Designing a nanobody against a Pseudomonadota transporter

The target is a transporter from Pseudomonadota, possibly just one domain of it: MKKYVWAGLAALLISLSAQAKDVKVSDAWSRATAPGQDAGMLQAVITSKKDAKLVGASSKACASVELHSMVTEGGMMKMRQVEAIDLPAGEAVDLGAQGYHLMLIGLKKPLKEGKKVAVTLQLRQADGKMKKVKVSAKVRGMTDSKPQAKHEHMEQHKEMTQHEHMDMHEKMQH

The starting nanobody, numbered sequentially like the target: QVQLQESGGGLVQPGGSLRLSCAASGTDVEYSYLGWYRQAPGKERELVASIYGPDHTYYAESVEGRFTISRDNVKNTLYLQMNSLKPEDTAMYYCRDEPSGSWGQGTQVTVSS

Co-folded model of the target and the binder:
């Protein structure tokens, strides 16, 4: 009885870990959209245990999702749709740091700060098998940037917002 | 680094027209997701128009049919043609490059008799 209960808990944890262990998605986020804005952008960190490619995505929040890359040609950044994003085995792929993002096109409702948006990723593993991964992304403020390291920083976020106010003042200065 | 600079604002009578320009560097306007936003005193900044990809444009309902977003890929410049201006269009207008999150400094549009 006692060992079975422990084994049951371990099996439950293994089951959750097995679903998360093959592909782990962390730091998924999007900026809030302005009133009237019909497209959003989502980033995340994706780690796959096996060599895989991210080949698509979908969401009930929008009409379609596109994979995009920011490339530099002739000294100019260009946003281009790509068919796949490589996920080398065991490597944490930070989409934003690698110059990628997911574009949520035809938003059905605004992305509101403090809410979440769900996206389903389509991965092709090296053996050709397809895998779907559900992701819940946090919606941040319209001016927020990348997540900071974990360090009790609701206050740091507010301090960053005050410093961002000075930066926003500079950007908004005419 | 993406930099944006708006120009073309000013004082205009109701029914008048203005064309706003947003000169961009560090990003290619043909291959970016760009938007015009506006902020009136005491109000939230709101999207006015956006453009991305070949022919994807979006307009706020309040400006549909009066404003036209466009770009000049040779000059690397985003435009907002504003026709039939109304007092409620009075605001600071900003361009934004959505992938980078960068804003311009803004240009003031004032519609008054």
């Amino acid at each position: 009885m006692k060992k079975y209960v422990w084994a049951g808990l371990a099996a439950l944890l293994i089951s959750l870990s097995a679903q998360a262990k093959d592909v782990k998605v962390s730091d998924a986020w999007s900026r809030a959209t302005a009133p009237g804005q019909d497209a959003g952008m989502l980033q995340a960190v994706i780690t796959s245990k096996k060599d895989a490619k991210l080949v698509g995505a979908s969401s009930k929040a929008c009409a379609s999702v596109e994979l995009h890359s920011m490339v530099t040609e002739g000294g100019m950044m260009k946003m281009r749709q790509v068919e796949a994003i490589d996920l080398p085995a065991g490597e944490a792929v930070d989409l934003g740091a690698q110059g990628y993002h997911l574009m949520l096109i035809g938003l059905k409702k605004p992305l509101k700060e403090g809410k979440k948006v769900a996206v389903t990723l389509q991965l092709r593993q090296a053996d050709g098998k397809m895998k779907k991964v559900k992701v819940s992304a946090k919606v941040r403020g319209m001016t927020d940037s990348k997540p900071q390291a974990k360090h009790e920083h609701m206050e740091q976020h507010k301090e960053m917002t005050q410093h961002e106010h000075m930066d926003m003042h500079e950007k908004m200065q005419h | 680094q993406v930099q944006l600079q708006e120009s073309g604002g000013g004082l205009v009578q109701p029914g008048g027209s203005l064309r706003l320009s947003c000169a961009a560097s560090g990003t290619d306007v043909e291959y970016s997701y760009l938007g015009w936003y506006r902020q009136a005193p005491g109000k939230e900044r709101e999207l006015v128009a956006s453009i991305y990809g070949p022919d994807h444009t979006y307009y706020a309902e309040s400006v549909e049919g009066r404003f036209t977003i466009s770009r000049d890929n040779v000059k690397n410049t985003l435009y907002l043609q504003m026709n039939s201006l109304k007092p409620e269009d009075t605001a600071m207008y900003y361009c934004r490059d959505e992938p980078s999150g960068s804003w311009g400094q803004g240009t003031q549009v004032t519609v008054s008799s």

Every structure here, and every gain, loss or lack of change in binding, is a computational estimate rather than a measurement.

Step 1. In CDR2, the binder's Y58 lies against target G36 and D38 and hydrogen-bonds to the G36 backbone. What follows from Y to F at position 58? Prediction: affinity is expected to stay about level, so the starting sequence remains the working design. The pose shifts and F58 rests on target Q37, suggesting that the hydroxyl's bond is dispensable.

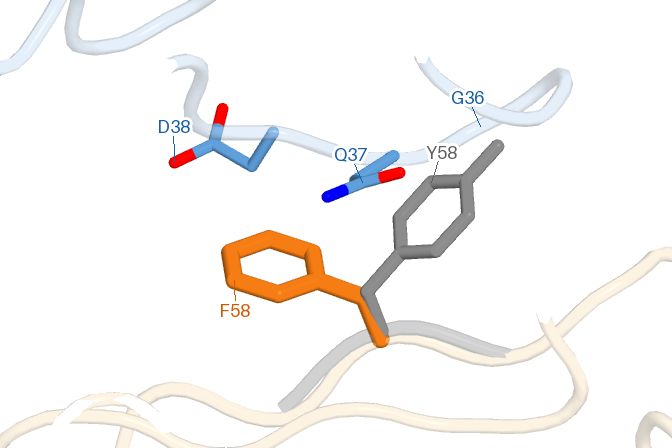
Y to F at position 58 near target G36, Q37 and D38, with the old binder overlaid on the new pose (old side chain gray, new orange, target residues blue). Each close-up shows one of several predicted models, with close polar atoms joined by dashes; only those that persist from model to model count as bonds in the text.

Step 2. The binder's E98, in CDR3, makes a backbone hydrogen bond to target R31. How does E to R at position 98 fare? Prediction: the modelled interaction gets much weaker, and the replacement is dropped. No reliable pose emerges. Repulsion is a plausible cause, since a second positive charge joins binder R96 near target R31.

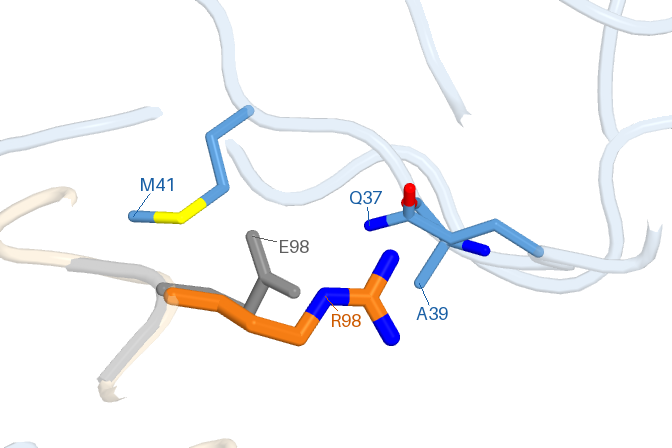
E to R at position 98, overlaid on the earlier pose, with target Q37, A39 and M41.

Step 3. S100, also in CDR3, has no lasting contact with the target. Does S to T at position 100 matter? Prediction: it is expected to enhance affinity, and T100 joins the working design. Threonine's extra methyl probably helps it settle against target M77. The pose also shifts, bringing binder Y33, Y37 and Y58 against target M41, T143 and A34, respectively.

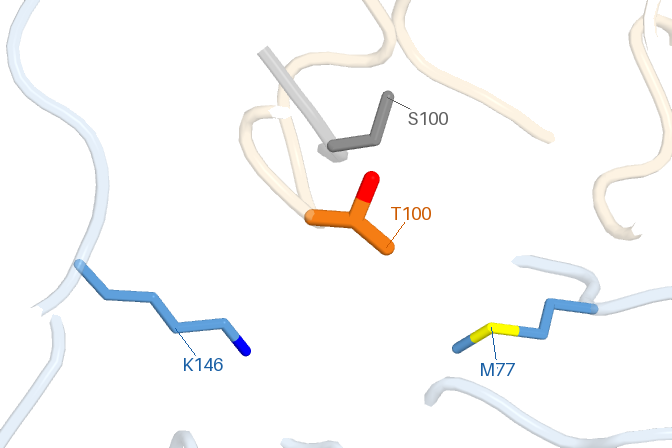
S to T at position 100, with target M77 and K146.

Step 4. In CDR1, Y33 hydrogen-bonds to target Q37 and the A39 backbone while pressing on M41, M79 and M103. What about Y to G at position 33? Prediction: the variant is predicted to bind more weakly, so tyrosine stays. Glycine only grazes target M79, presumably leaving both the methionine surface and the polar partners unserved.

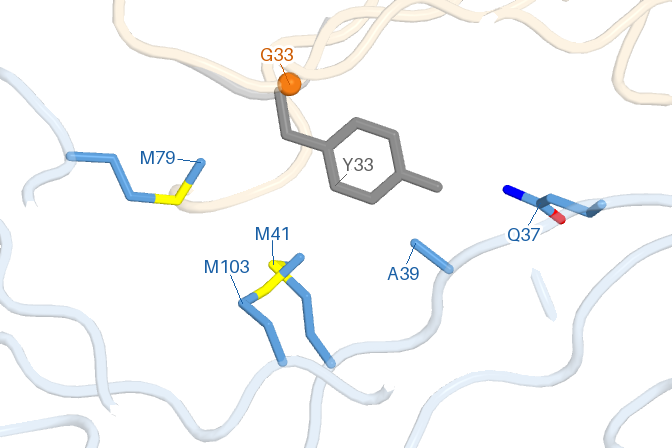
Y to G at position 33, with target Q37, A39, M41, M79 and M103.

Step 5. In the working design, E98 now forms a salt bridge with target R31 as well as the backbone bond. What does E to G at position 98 do? Prediction: it is expected to reduce affinity sharply and is set aside. The backbone bond survives, but the salt bridge goes, as does binder H56's hydrogen bond to target D38. The side chain appears to matter.

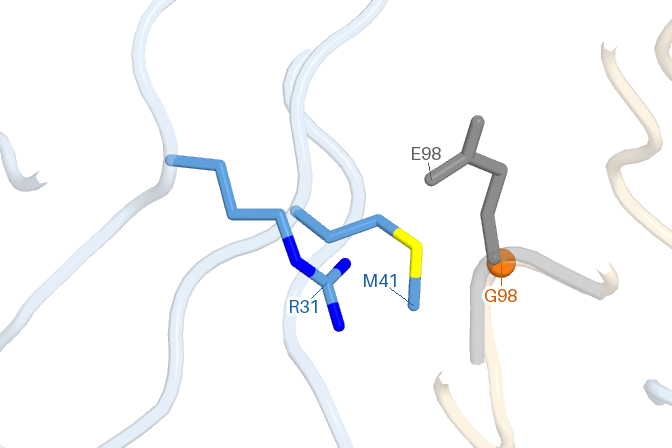
E to G at position 98, with target R31 and M41.

Step 6. Aspartate carries the same charge on a shorter arm. How does E to D at position 98 affect the pairing with target R31? Prediction: binding is predicted to diminish, though less than with glycine, and E98 stays. D98 makes the salt bridge but not the backbone bond, and binder R96 stops packing against target R31 and T143. Reach seems to count alongside charge.

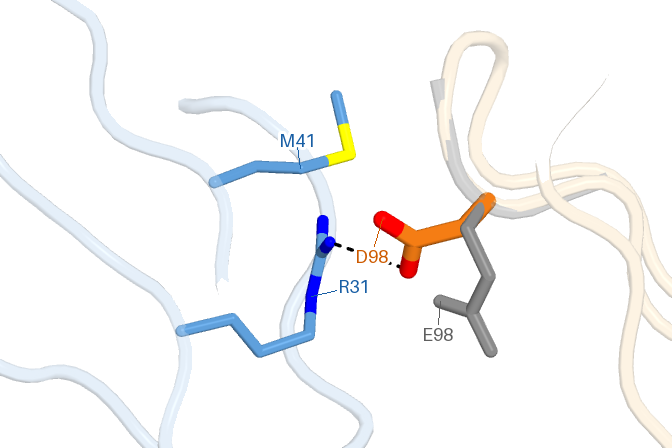
E to D at position 98, with target R31 and M41.

Step 7. G26, in CDR1, shares a backbone-to-backbone hydrogen bond with target M77. What comes of G to I at position 26? Prediction: the modelled interaction gets stronger, and I26 is carried forward. Isoleucine keeps the bond and lays its side chain against M77, probably burying more of that nonpolar residue.

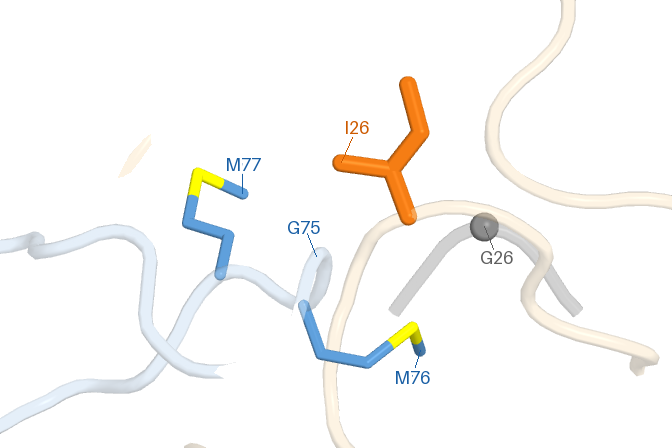
G to I at position 26, with target G75, M76 and M77.

Step 8. Further along CDR1, S32 only brushes target M79. What is the effect of S to H at position 32? Prediction: expected affinity hardly moves, and serine stays. H32 meets target M70 and M79 and hydrogen-bonds to the M79 backbone. However, the pose shifts, and binder I26 and D28 lose their backbone bonds to target M77 while S25 gains one. Gains and losses may cancel.

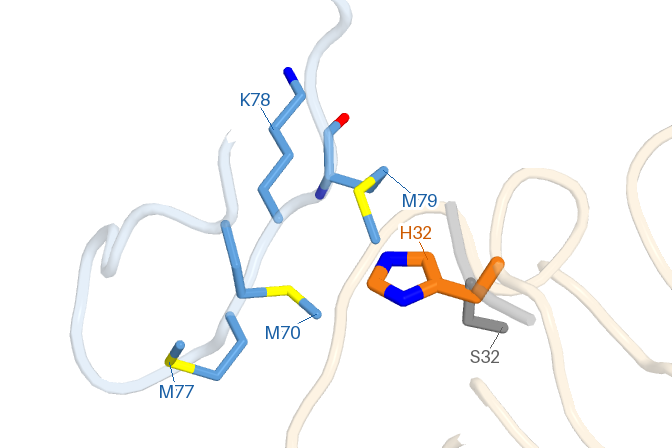
S to H at position 32, with target M70, M77, K78 and M79.

Step 9. T100 now makes only glancing contact with target M77. What happens with T to S at position 100? Prediction: this reversal is predicted to diminish binding, so threonine remains. Serine finds no steady partner, and binder I26 also stops packing against M77. Threonine may help to seat neighbouring contacts.

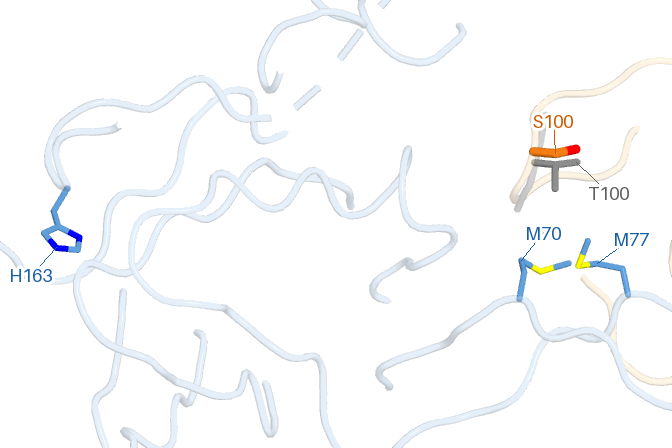
T to S at position 100, with target M70, M77 and H163.

Step 10. In CDR2, S50 lightly touches target Q37. Where does S to G at position 50 lead? Prediction: the variant is predicted to bind far more weakly and is discarded. Glycine has no stable target contact, but so small a loss does not explain so large an effect.

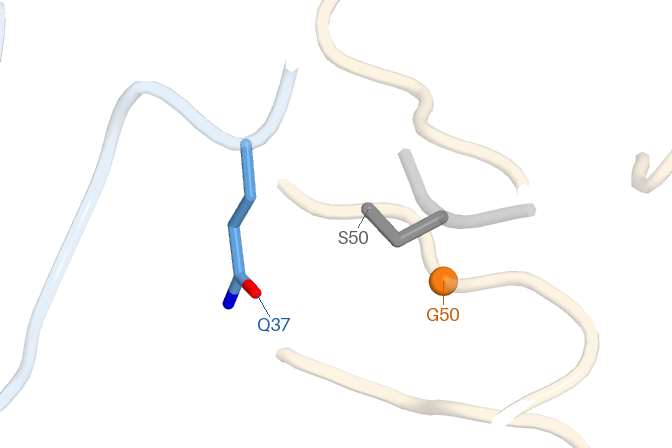
S to G at position 50, with target Q37.

Step 11. Back at E98, with its salt bridge and backbone bond to target R31, how does E to I at position 98 compare? Prediction: the modelled interaction becomes far weaker, and glutamate stays. The backbone bond persists in a shifted pose, but isoleucine cannot pair with the arginine's charge. New contacts from binder Y52 to target E66, H68 and M79 apparently fail to compensate.

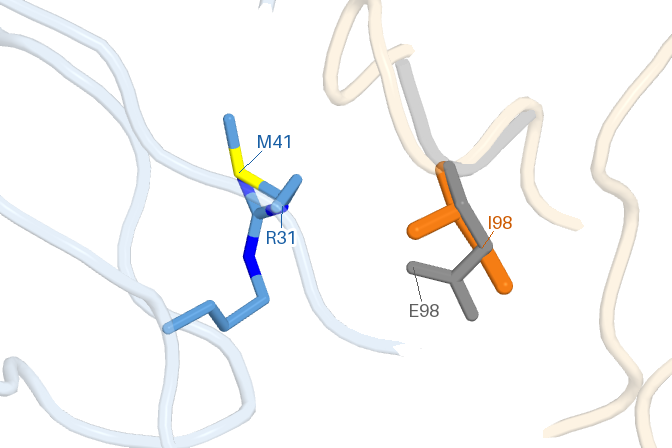
E to I at position 98, with target R31 and M41.

Step 12. G101, in CDR3, has no consistent target contact. What should we expect from G to P at position 101? Prediction: it is expected to reduce affinity, and glycine is retained. Proline just skims target R31, the pose shifts, and binder R96 loses its packing against R31 and its bond to the target's D144 backbone. The rigid ring may constrain the loop unfavorably.

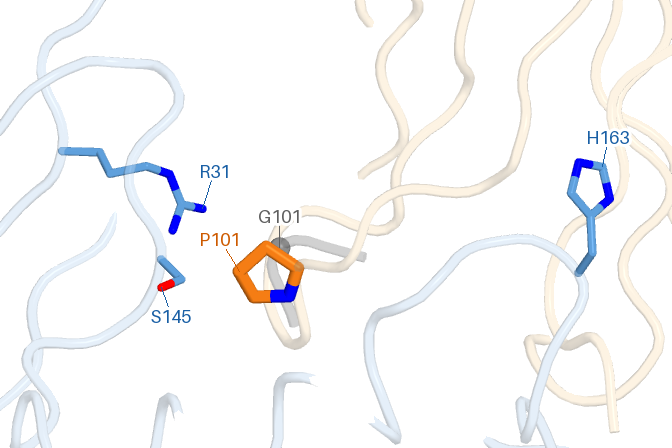
G to P at position 101, with target R31, S145 and H163.

Step 13. Glutamine has nearly the shape of E98, the partner of target R31, but is neutral. What does E to Q at position 98 bring? Prediction: binding is predicted to diminish greatly, leaving the working design unchanged. Q98 keeps the backbone bond and touches target M41, but makes no salt bridge. This is the clearest sign that the negative charge matters.

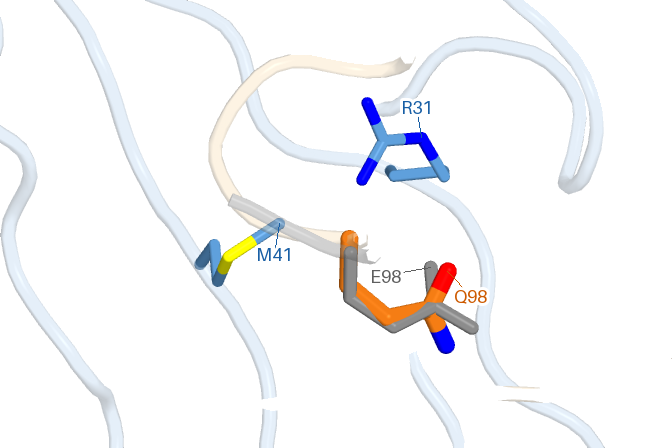
E to Q at position 98, with target R31 and M41.

Step 14. In CDR1, Y31 leans on target K78 and pairs its backbone with that of M79. How about Y to V at position 31? Prediction: the modelled interaction gets weaker, so tyrosine is kept. Valine meets target H68 and M79 in a shifted pose, without the backbone bond. Binder I26 loses its bond to target M77, and D28 its salt bridge to K78, so the ring probably helps align CDR1 with this strand.

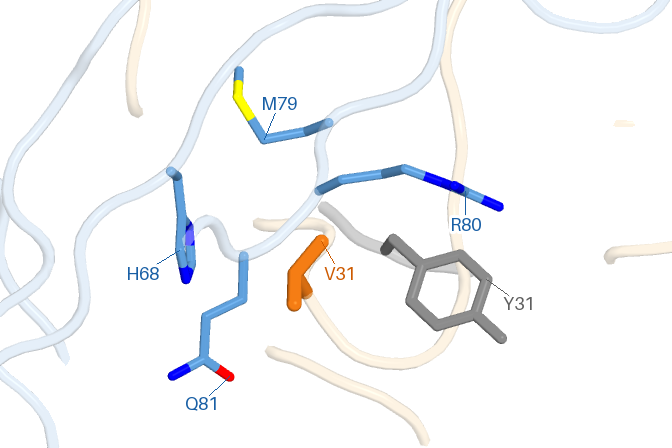
Y to V at position 31, with the old binder overlaid on the new pose, near target H68, M79, R80 and Q81.

Step 15. P99, in CDR3, sits against target M41, M70 and H101. What results from P to I at position 99? Prediction: it is predicted to boost binding, and I99 enters the working design. Isoleucine keeps M41 and H101 and trades M70 for M79, while binder Y52 gains target H68 and M79. The branched side chain may fit this methionine-rich patch better.

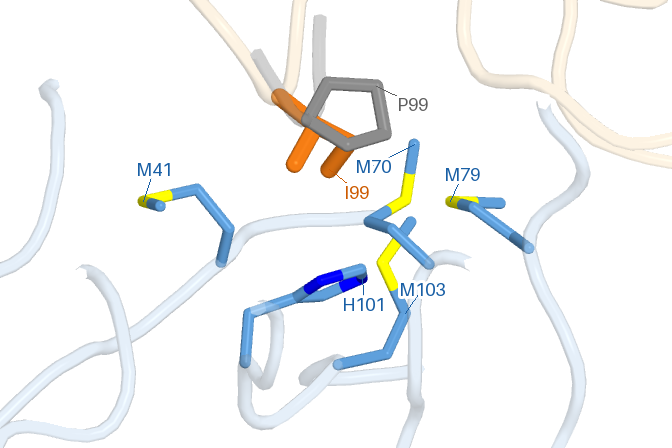
P to I at position 99, with target M41, M70, M79, H101 and M103.

Step 16. Y58 now covers target A34, G36 and Q37. What do we get from Y to Q at position 58? Prediction: expected affinity is essentially unchanged, and tyrosine stays. Q58 keeps G36 and Q37, and new hydrogen bonds from binder Y37 and Y52 may offset packing lost elsewhere.

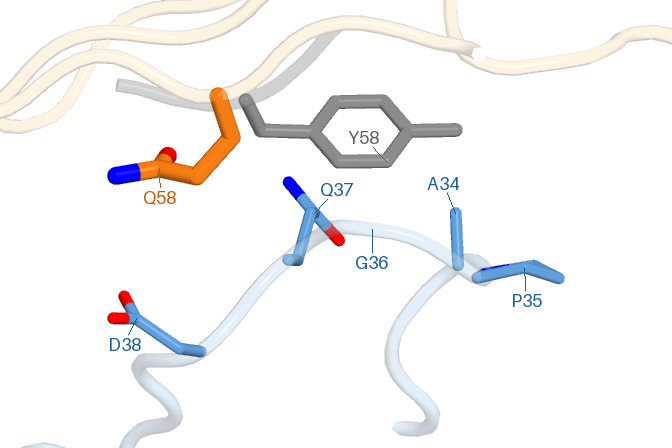
Y to Q at position 58, with target A34, P35, G36, Q37 and D38.

The best design overall carries I26, I99 and T100 and is predicted to bind far more tightly than the start, with a confidently modelled interface: QVQLQESGGGLVQPGGSLRLSCAASITDVEYSYLGWYRQAPGKERELVASIYGPDHTYYAESVEGRFTISRDNVKNTLYLQMNSLKPEDTAMYYCRDEITGSWGQGTQVTVSS

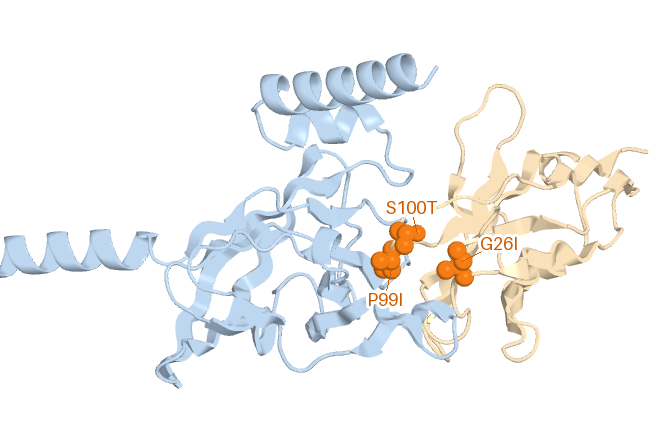
The final complex, with the target pale blue, the binder pale orange and the side chains that differ from the start as orange spheres.

What does this target want from a binder? The predictions favor nonpolar side chains against its methionines: isoleucine at binder position 26 for M77, isoleucine at 99 for M41 and M79, and threonine over serine at 100. They also favor CDR1 backbone pairing with target M77 and M79, supported by binder Y31 and by the salt bridge from D28 to target K78. Binder Y33 supplies both a ring and hydrogen bonds near target Q37 and A39. Binder Y37, L47, Y52 and R96 add contacts but are never varied.

At binder position 98, beside target R31, the predictions favor glutamate over every alternative tried, although the final model shows only its backbone bond. Position 58 tolerates phenylalanine or glutamine, and 32 tolerates histidine. The changes they disfavor are a neutral, positive or shorter residue at 98, glycine at 33 or 50, valine at 31 and proline at 101.